Mutational analysis of an antibody Fv designed against nitrogen regulatory protein P-II

The target was nitrogen regulatory protein P-II from Halanaerobium: MKKIEAYIRPEKLNDLIDILESLGLKELSLSEIKNYNFKQIDPRTDYFDIDKLKRKIKVELIINYNEVDKFVDAIKKAANTGNFGDGKIFVYDIENAVRIRTGEEGVKAL

The starting Fv, numbered sequentially along each chain, was: VH: QVQLVQSGAEVKKPGSSVKVSCKASGGSVIYSSSSWVRQAPGQGLEYLGYIPLNTGTPRYNQKFKGRVTITADKSTSTAYMELSSLRSEDTAVYYCARLEIDLEVKRDSEYWGQGTMVTVSS VL: DVVMTQSPLSLPVTLGQPASISCRSSQSFVGSLLNPELYWFQQRPGQSPRRLIYKISNRDSGVPDRFSGSGSGTDFTLKISRVEAEDVGVYYCMQKFGSLRTFGQGTKLEIK

Co-folded model of the target and the binder:
Amino acid sequence: MKKIEAYIRPEKLNDLIDILESLGLKELSLSEIKNYNFKQIDPRTDYFDIDKLKRKIKVELIINYNEVDKFVDAIKKAANTGNFGDGKIFVYDIENAVRIRTGEEGVKAL
Amino acid sequence: QVQLVQSGAEVKKPGSSVKVSCKASGGSVIYSSSSWVRQAPGQGLEYLGYIPLNTGTPRYNQKFKGRVTITADKSTSTAYMELSSLRSEDTAVYYCARLEIDLEVKRDSEYWGQGTMVTVSS
Amino acid sequence: DVVMTQSPLSLPVTLGQPASISCRSSQSFVGSLLNPELYWFQQRPGQSPRRLIYKISNRDSGVPDRFSGSGSGTDFTLKISRVEAEDVGVYYCMQKFGSLRTFGQGTKLEIK
């Protein structure tokens, strides 16, 4: 099992959702976050100015290890503008998963 | 270019079922979906549902959930729409449409079939 | 639950003159994580529908540049800068939000 965690531009979310559905994804988690980029903070201004932080969408999904390349490639292509700030994709190993309602573990909890 | 060819016109009795086919020539399956839309005589367009062709998991307009079944056969490049428990108000032209997304050029294309007239009469 | 309302329902236009079709959604999703997408379709007499505009303002391939789409929130517009004889037909807006897709009732464009 692998977890994919992607940080993308908000305007790319609709297209990404359509692509992930087409790949057979059953569910994902979405959250809006603020990105603190030290290169964009001018030391001559207030340090933690929330209005200067770039908005990103965090996308989280759990998939089988043999599908990782397919999903990473699709996310990369769907979210890419070629410009600074396109975001990043992180891939994590999942040691275990537990379904809260039933206690099912591993692949059965997905 | 993708071309969509639908099955021929049908005349059905109330209470029966109809299954309309939509065969694609050309195109890609991976980032494609097939949609179904109907148009009663002299009326506007009404969305029935769609199916992503790679997964085969359909989504339905809630108005038709329970009576409509959308399926796809990747090996023949054919999508199907079946409507059960037919009523006279189901008399319409039934269209298939296919959306294809090309991630390499970041473009989508939409193609429509010729339509299939389904007439429900006693 | 979403209703798409088009105005006018009948639009007679003099050849070569501009035309404008209005589409209003009964529900706004401004501020949500997902944004609604607005599409325009053309159905010429005796033909299947054809997508003209996707995502509010983007013309499909092969659509003349005299067609343009605009709008935001709940209010959207299709404009034809100079109507040609081949533009006769019925125009539909459609809102897409996730798996939800809802057509407007249509606007019949005719040459006076």

All structures and effects described here came from structure prediction, and binding was never measured.

VH E104W scored below the starting design, which remained the current lead. The glutamate, in CDR-H3, had formed a salt bridge with target K77, a pairing that a bulky, neutral indole cannot make. The mutant could not be placed reliably on the target, so this explanation rested on the old contact alone.

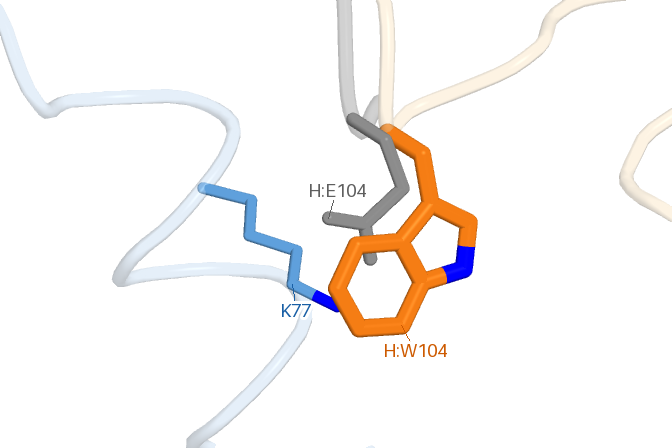
VH E104W is shown near target K77, with the old side chain in gray, the new one in orange and the target in blue. Only one of the repeated predictions is pictured each time, with dashes for its possible hydrogen bonds; the text counts only contacts that most of the models share.

VH T55V was predicted to improve binding and became the current lead. In CDR-H2, threonine had rested against target L23 and G24, whereas valine touched only L23, and neighboring VH N54 lost its hydrogen bond to the backbone of target S22. Exchanging a hydroxyl for a methyl group probably suited the nonpolar leucine well enough to outweigh these losses.

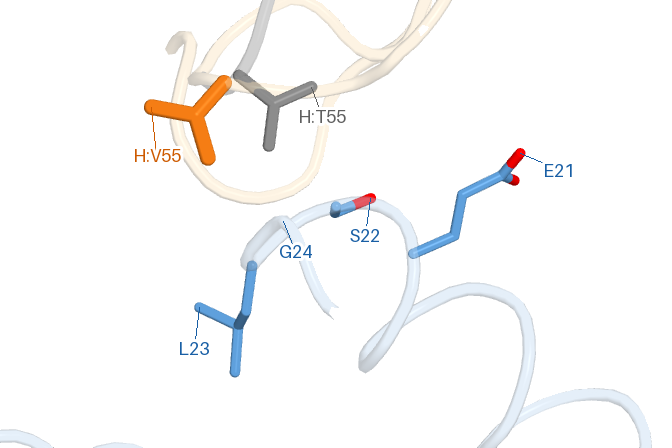
VH T55V is shown with target E21, S22, L23 and G24.

The double mutant VH I101L/VL L34D was strongly disfavored by the calculation. In the lead, VH I101 in CDR-H3 lay against target I19, and VL L34 in CDR-L1 against target L13 and N14. No dependable binding geometry emerged for the mutant. Burying a charge beside target L13 seemed the likelier cost, although the altered branching at VH 101 may have contributed.

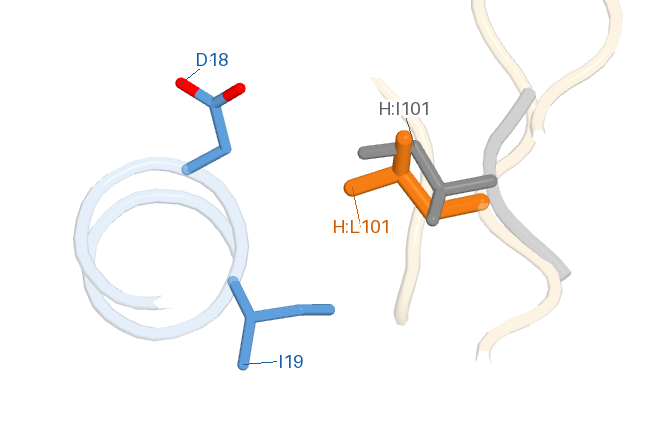
VH I101L is shown with target D18 and I19.

VH I101Y was superior by the score and was carried forward with VH T55V. Tyrosine kept the contact with target I19, and its broad ring may have covered this helical surface better. Elsewhere, VH N54 regained its hydrogen bond to target S22, VH L103 lost contact with target I19, and VL E37 no longer lay close to the like charge of target D18.

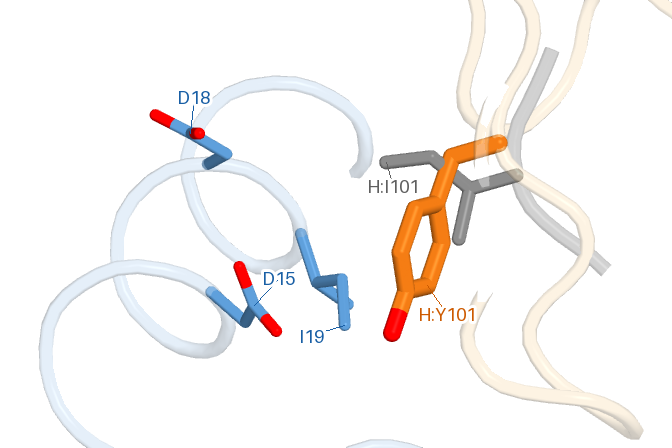
VH I101Y is shown with target D15, D18 and I19.

VH K106Y/VL L33M scored far below the current lead. The CDR-H3 lysine had donated hydrogen bonds to the backbone of target K77 and N80, while tyrosine instead bonded to target D15 and leaned on D15 and A78. In CDR-L1, methionine retained the leucine's contacts with target L30, S31 and E32 and also reached I57. However, VH L103 lost its hold on target K77 and A78, and VL E37 lost packing against target N14 and again neared D18. Disturbed anchoring of CDR-H3 was a plausible cause, but neither mutation was tested alone.

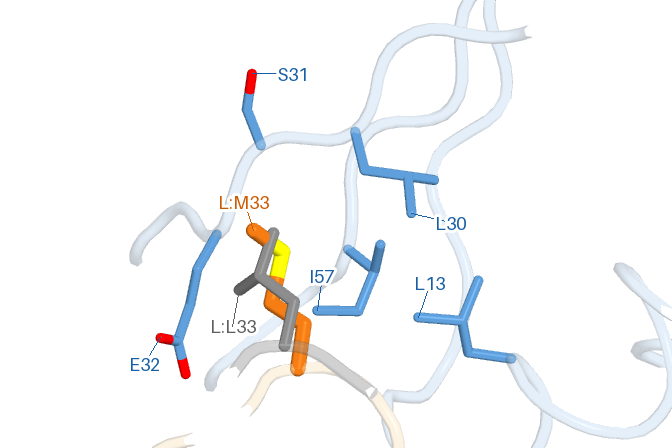
VL L33M is shown with target L13, L30, S31, E32 and I57.

VH N54W/R59K scored about level with the current lead and was not retained. Tryptophan exchanged the hydrogen bond to the target S22 backbone for packing against target L23 and K70, while lysine preserved the arginine's salt bridge to target E21. Both CDR-H2 replacements may have been adequate substitutes, or a gain at one position may have masked a loss at the other.

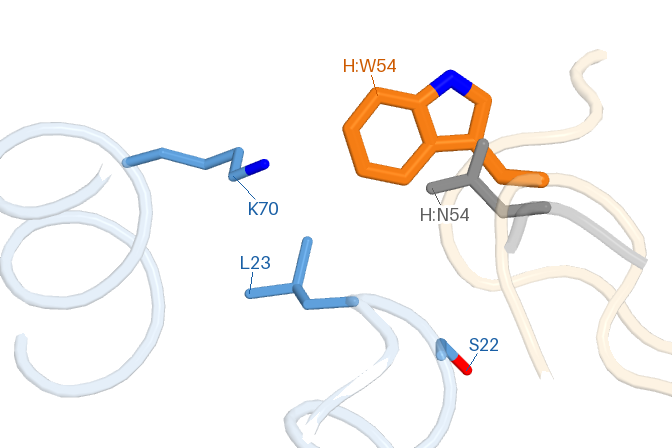
VH N54W is shown with target S22, L23 and K70.

VH N54D was predicted to destabilize the complex severely. Aspartate lost the hydrogen bond to the target S22 backbone and made no persistent contact in its place. VH P52 gained contact with S22, and VL E37 came near target D18. Although similar to asparagine in shape, a carboxylate cannot donate a hydrogen bond to a carbonyl, and its charge was probably unwelcome along this acidic helix.

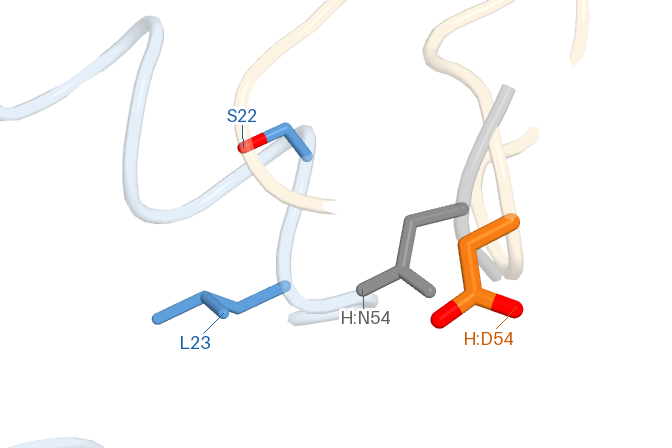
VH N54D is shown with target S22 and L23.

VH N54D/VL K96N was far inferior to the current lead by the score. It removed both the amide that bonded to target S22 and the CDR-L3 lysine that paired with target D18, and its position on the target was uncertain. Because VH N54D was already very costly alone, the share due to the lost salt bridge could not be established.

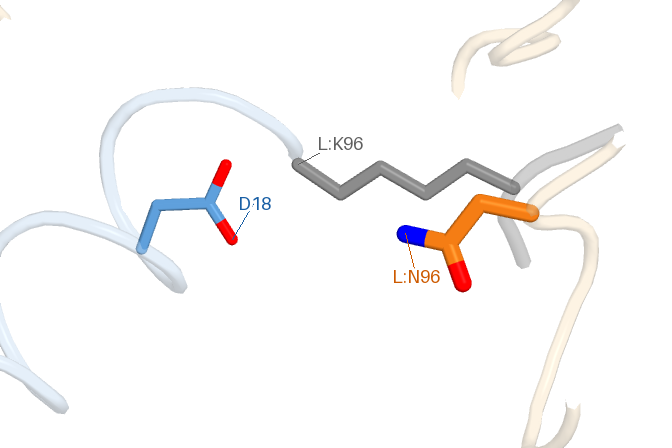
VL K96N is shown near target D18, with the mutant superimposed on the pose of the earlier design.

VH N54G was disfavored by the calculation. Glycine only grazed target S22, where asparagine had made a hydrogen bond, and VH K106 lost its bonds to the backbone of target K77 and N80. Unlike tryptophan, glycine offered no packing in exchange and may have loosened the loop, although the contacts did not explain how the effect reached CDR-H3.

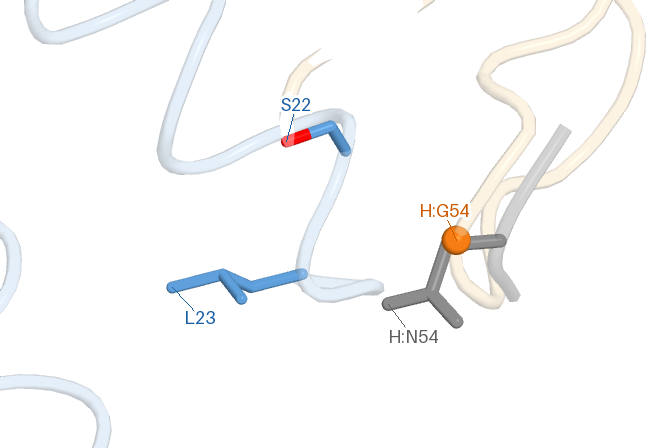
VH N54G is shown with target S22 and L23.

VH T57Q left the score essentially unchanged, and the current lead was kept. The CDR-H2 threonine had formed a hydrogen bond with target K26, whereas the longer glutamine merely brushed target E21. That bond therefore appeared to contribute little.

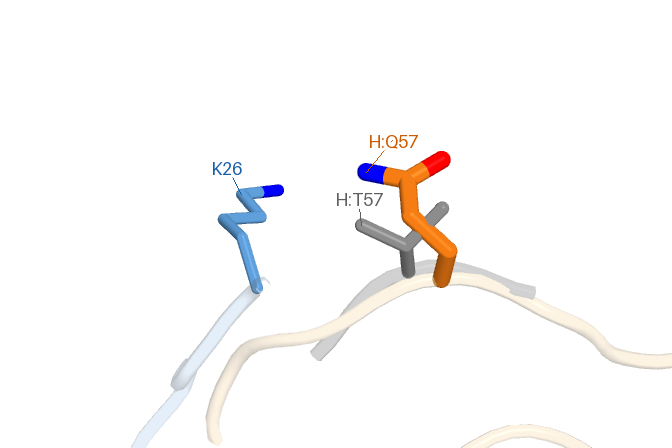
VH T57Q is shown with target K26.

VH K106P was predicted to impair binding greatly. Proline has no counterpart to the amino group that reached the backbone of target K77 and N80, and its ring may also have distorted CDR-H3. The predicted complex was too uncertain to distinguish these effects.

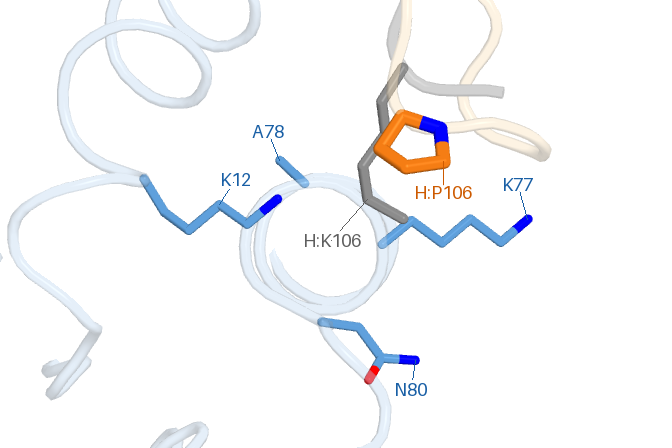
VH K106P is shown with target K12, K77, A78 and N80.

VL E37T scored below the current lead. The CDR-L1 glutamate had packed against target N14 and formed a hydrogen bond with it, despite lying near the like charge of target D15. The shorter threonine made no lasting contact, suggesting that reaching N14 was worth more than relieving the repulsion.

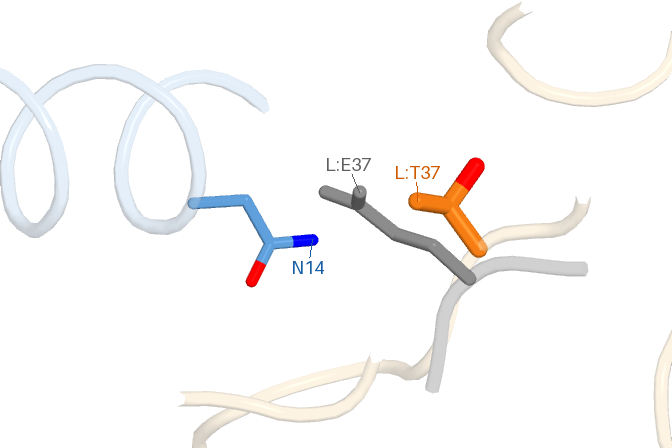
VL E37T is shown with target N14.

VH Y31T/Y101F was heavily disfavored by the calculation. VH Y31 in CDR-H1 had covered target I19 and L23, and VH Y101 had also rested on I19. The mutant yielded no trustworthy arrangement of the complex. Threonine was probably too small to cover this hydrophobic patch, but a cost from losing the hydroxyl at VH 101 could not be excluded.

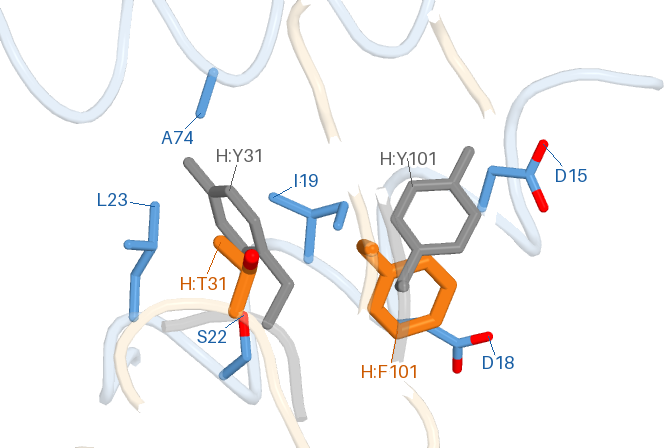
VH Y31T/Y101F is shown with target D15, D18, I19, S22, L23 and A74.

VH P52L/VL N35K was predicted to stabilize the complex and became the current lead. Leucine in CDR-H2 lay against target E21 as proline had, and lysine in CDR-L1 kept the hydrogen bond from its own backbone to target N14. VH Y50 lost its hydrogen bond and packing with E21, and VL E37 its packing with N14, so the contacts did not account for the gain. Leucine may have fitted the loop better, or the added positive charge may have complemented the acidic helix, but neither mutation could be credited separately.

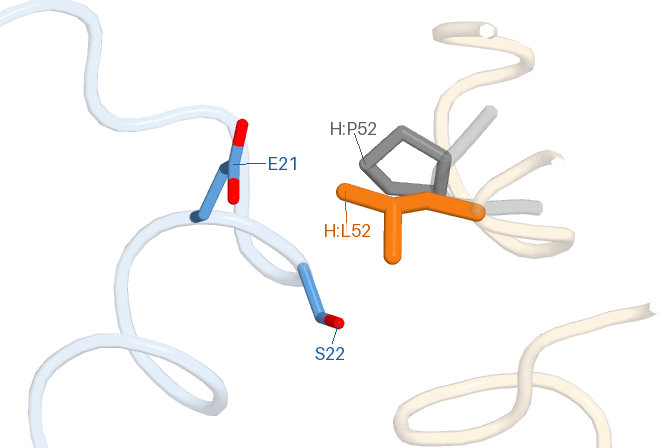
VH P52L is shown with target E21 and S22.

VH R59E/K106E scored far below the new lead. Arginine had formed the salt bridge with target E21, and lysine had bonded to the backbone of target K77 and N80 while touching A78. The prediction did not settle on a binding mode for the mutant. The charge reversals would be expected to repel E21 and forfeit the backbone bonds, although their individual costs were unresolved.

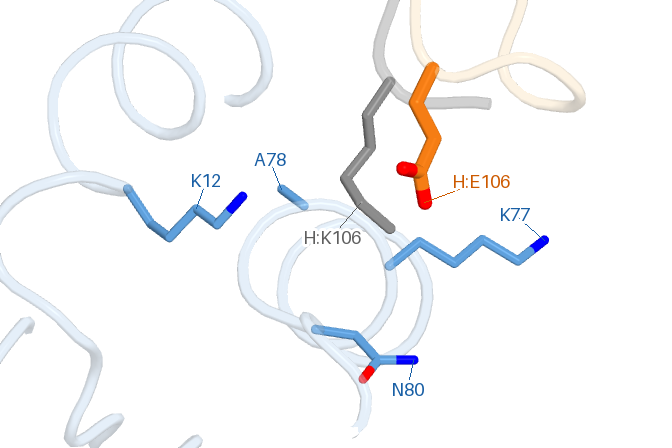
VH K106E is shown near target K12, K77, A78 and N80, with the mutant superimposed on the pose of the earlier design.

VH Y101I/K106L was predicted to impair binding severely and was not kept. Isoleucine gave up the tyrosine's contact with target I19 and only skimmed S22. Leucine lay against target K77 and A78 but lacked the lysine's hydrogen bonds. VH L103 shifted from target A74 to I19, VH I30 lost target L23, and VH Y31 lost I19, while VL E37 regained packing with target N14 but approached D18. Both mutations may have contributed, since isoleucine had already scored below tyrosine at VH 101 and every other mutant lacking VH K106 had been strongly disfavored.

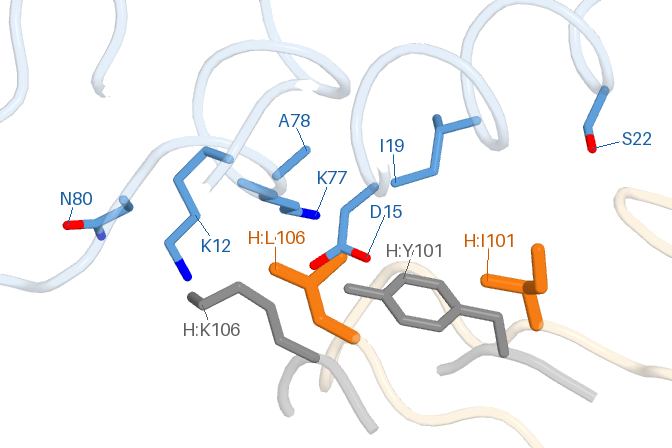
VH Y101I/K106L is shown with target K12, D15, I19, S22, K77, A78 and N80.

The best design overall carried VH P52L/T55V/I101Y and VL N35K. It scored far above the starting Fv, and its interface was predicted with confidence. Its sequence was: VH: QVQLVQSGAEVKKPGSSVKVSCKASGGSVIYSSSSWVRQAPGQGLEYLGYILLNVGTPRYNQKFKGRVTITADKSTSTAYMELSSLRSEDTAVYYCARLEYDLEVKRDSEYWGQGTMVTVSS VL: DVVMTQSPLSLPVTLGQPASISCRSSQSFVGSLLKPELYWFQQRPGQSPRRLIYKISNRDSGVPDRFSGSGSGTDFTLKISRVEAEDVGVYYCMQKFGSLRTFGQGTKLEIK

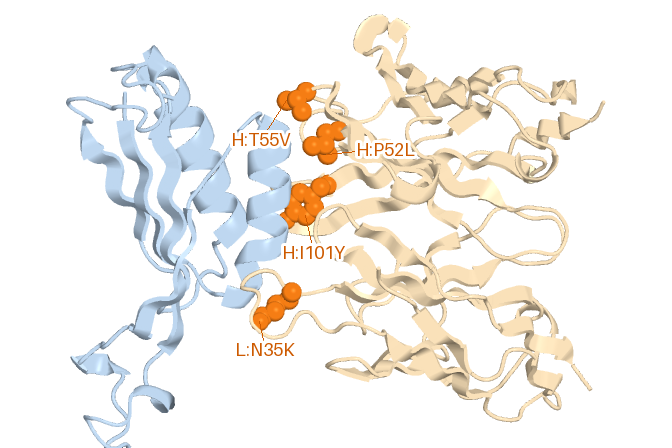
The whole final complex is shown with the target in pale blue, the Fv in pale orange and the side chains that differ from the start as orange spheres.

Taken together, the predictions favored a binder that covered the hydrophobic side of the target helix bearing I19 and L23 and met its acidic residues with positive charges. Tyrosines at VH 31 and 101 supplied the cover along with VH I30, and valine was preferred to threonine at VH 55. VL K55, VL K96 and VH R59 paired with target D15, D18 and E21, respectively, although none was mutated alone. Around target K77, the preferred residues were an acid at VH 104 and a lysine at VH 106 able to reach the target backbone, with VH L103 providing nonpolar packing. Asparagine at VH 54 and glutamate at VL 37 supplied hydrogen bonds to target S22 and N14, while VL L33 and L34 covered target L30 and L13. VH L52 and VL K35 were favored as a pair.

The calculation disfavored aspartate or glycine at VH 54, tryptophan at VH 104, threonine at VL 37 and every mutant that replaced VH K106. With less certainty, because the evidence came from double mutants, it also argued against a small side chain at VH 31 and new negative charges at VH 59 or VL 34.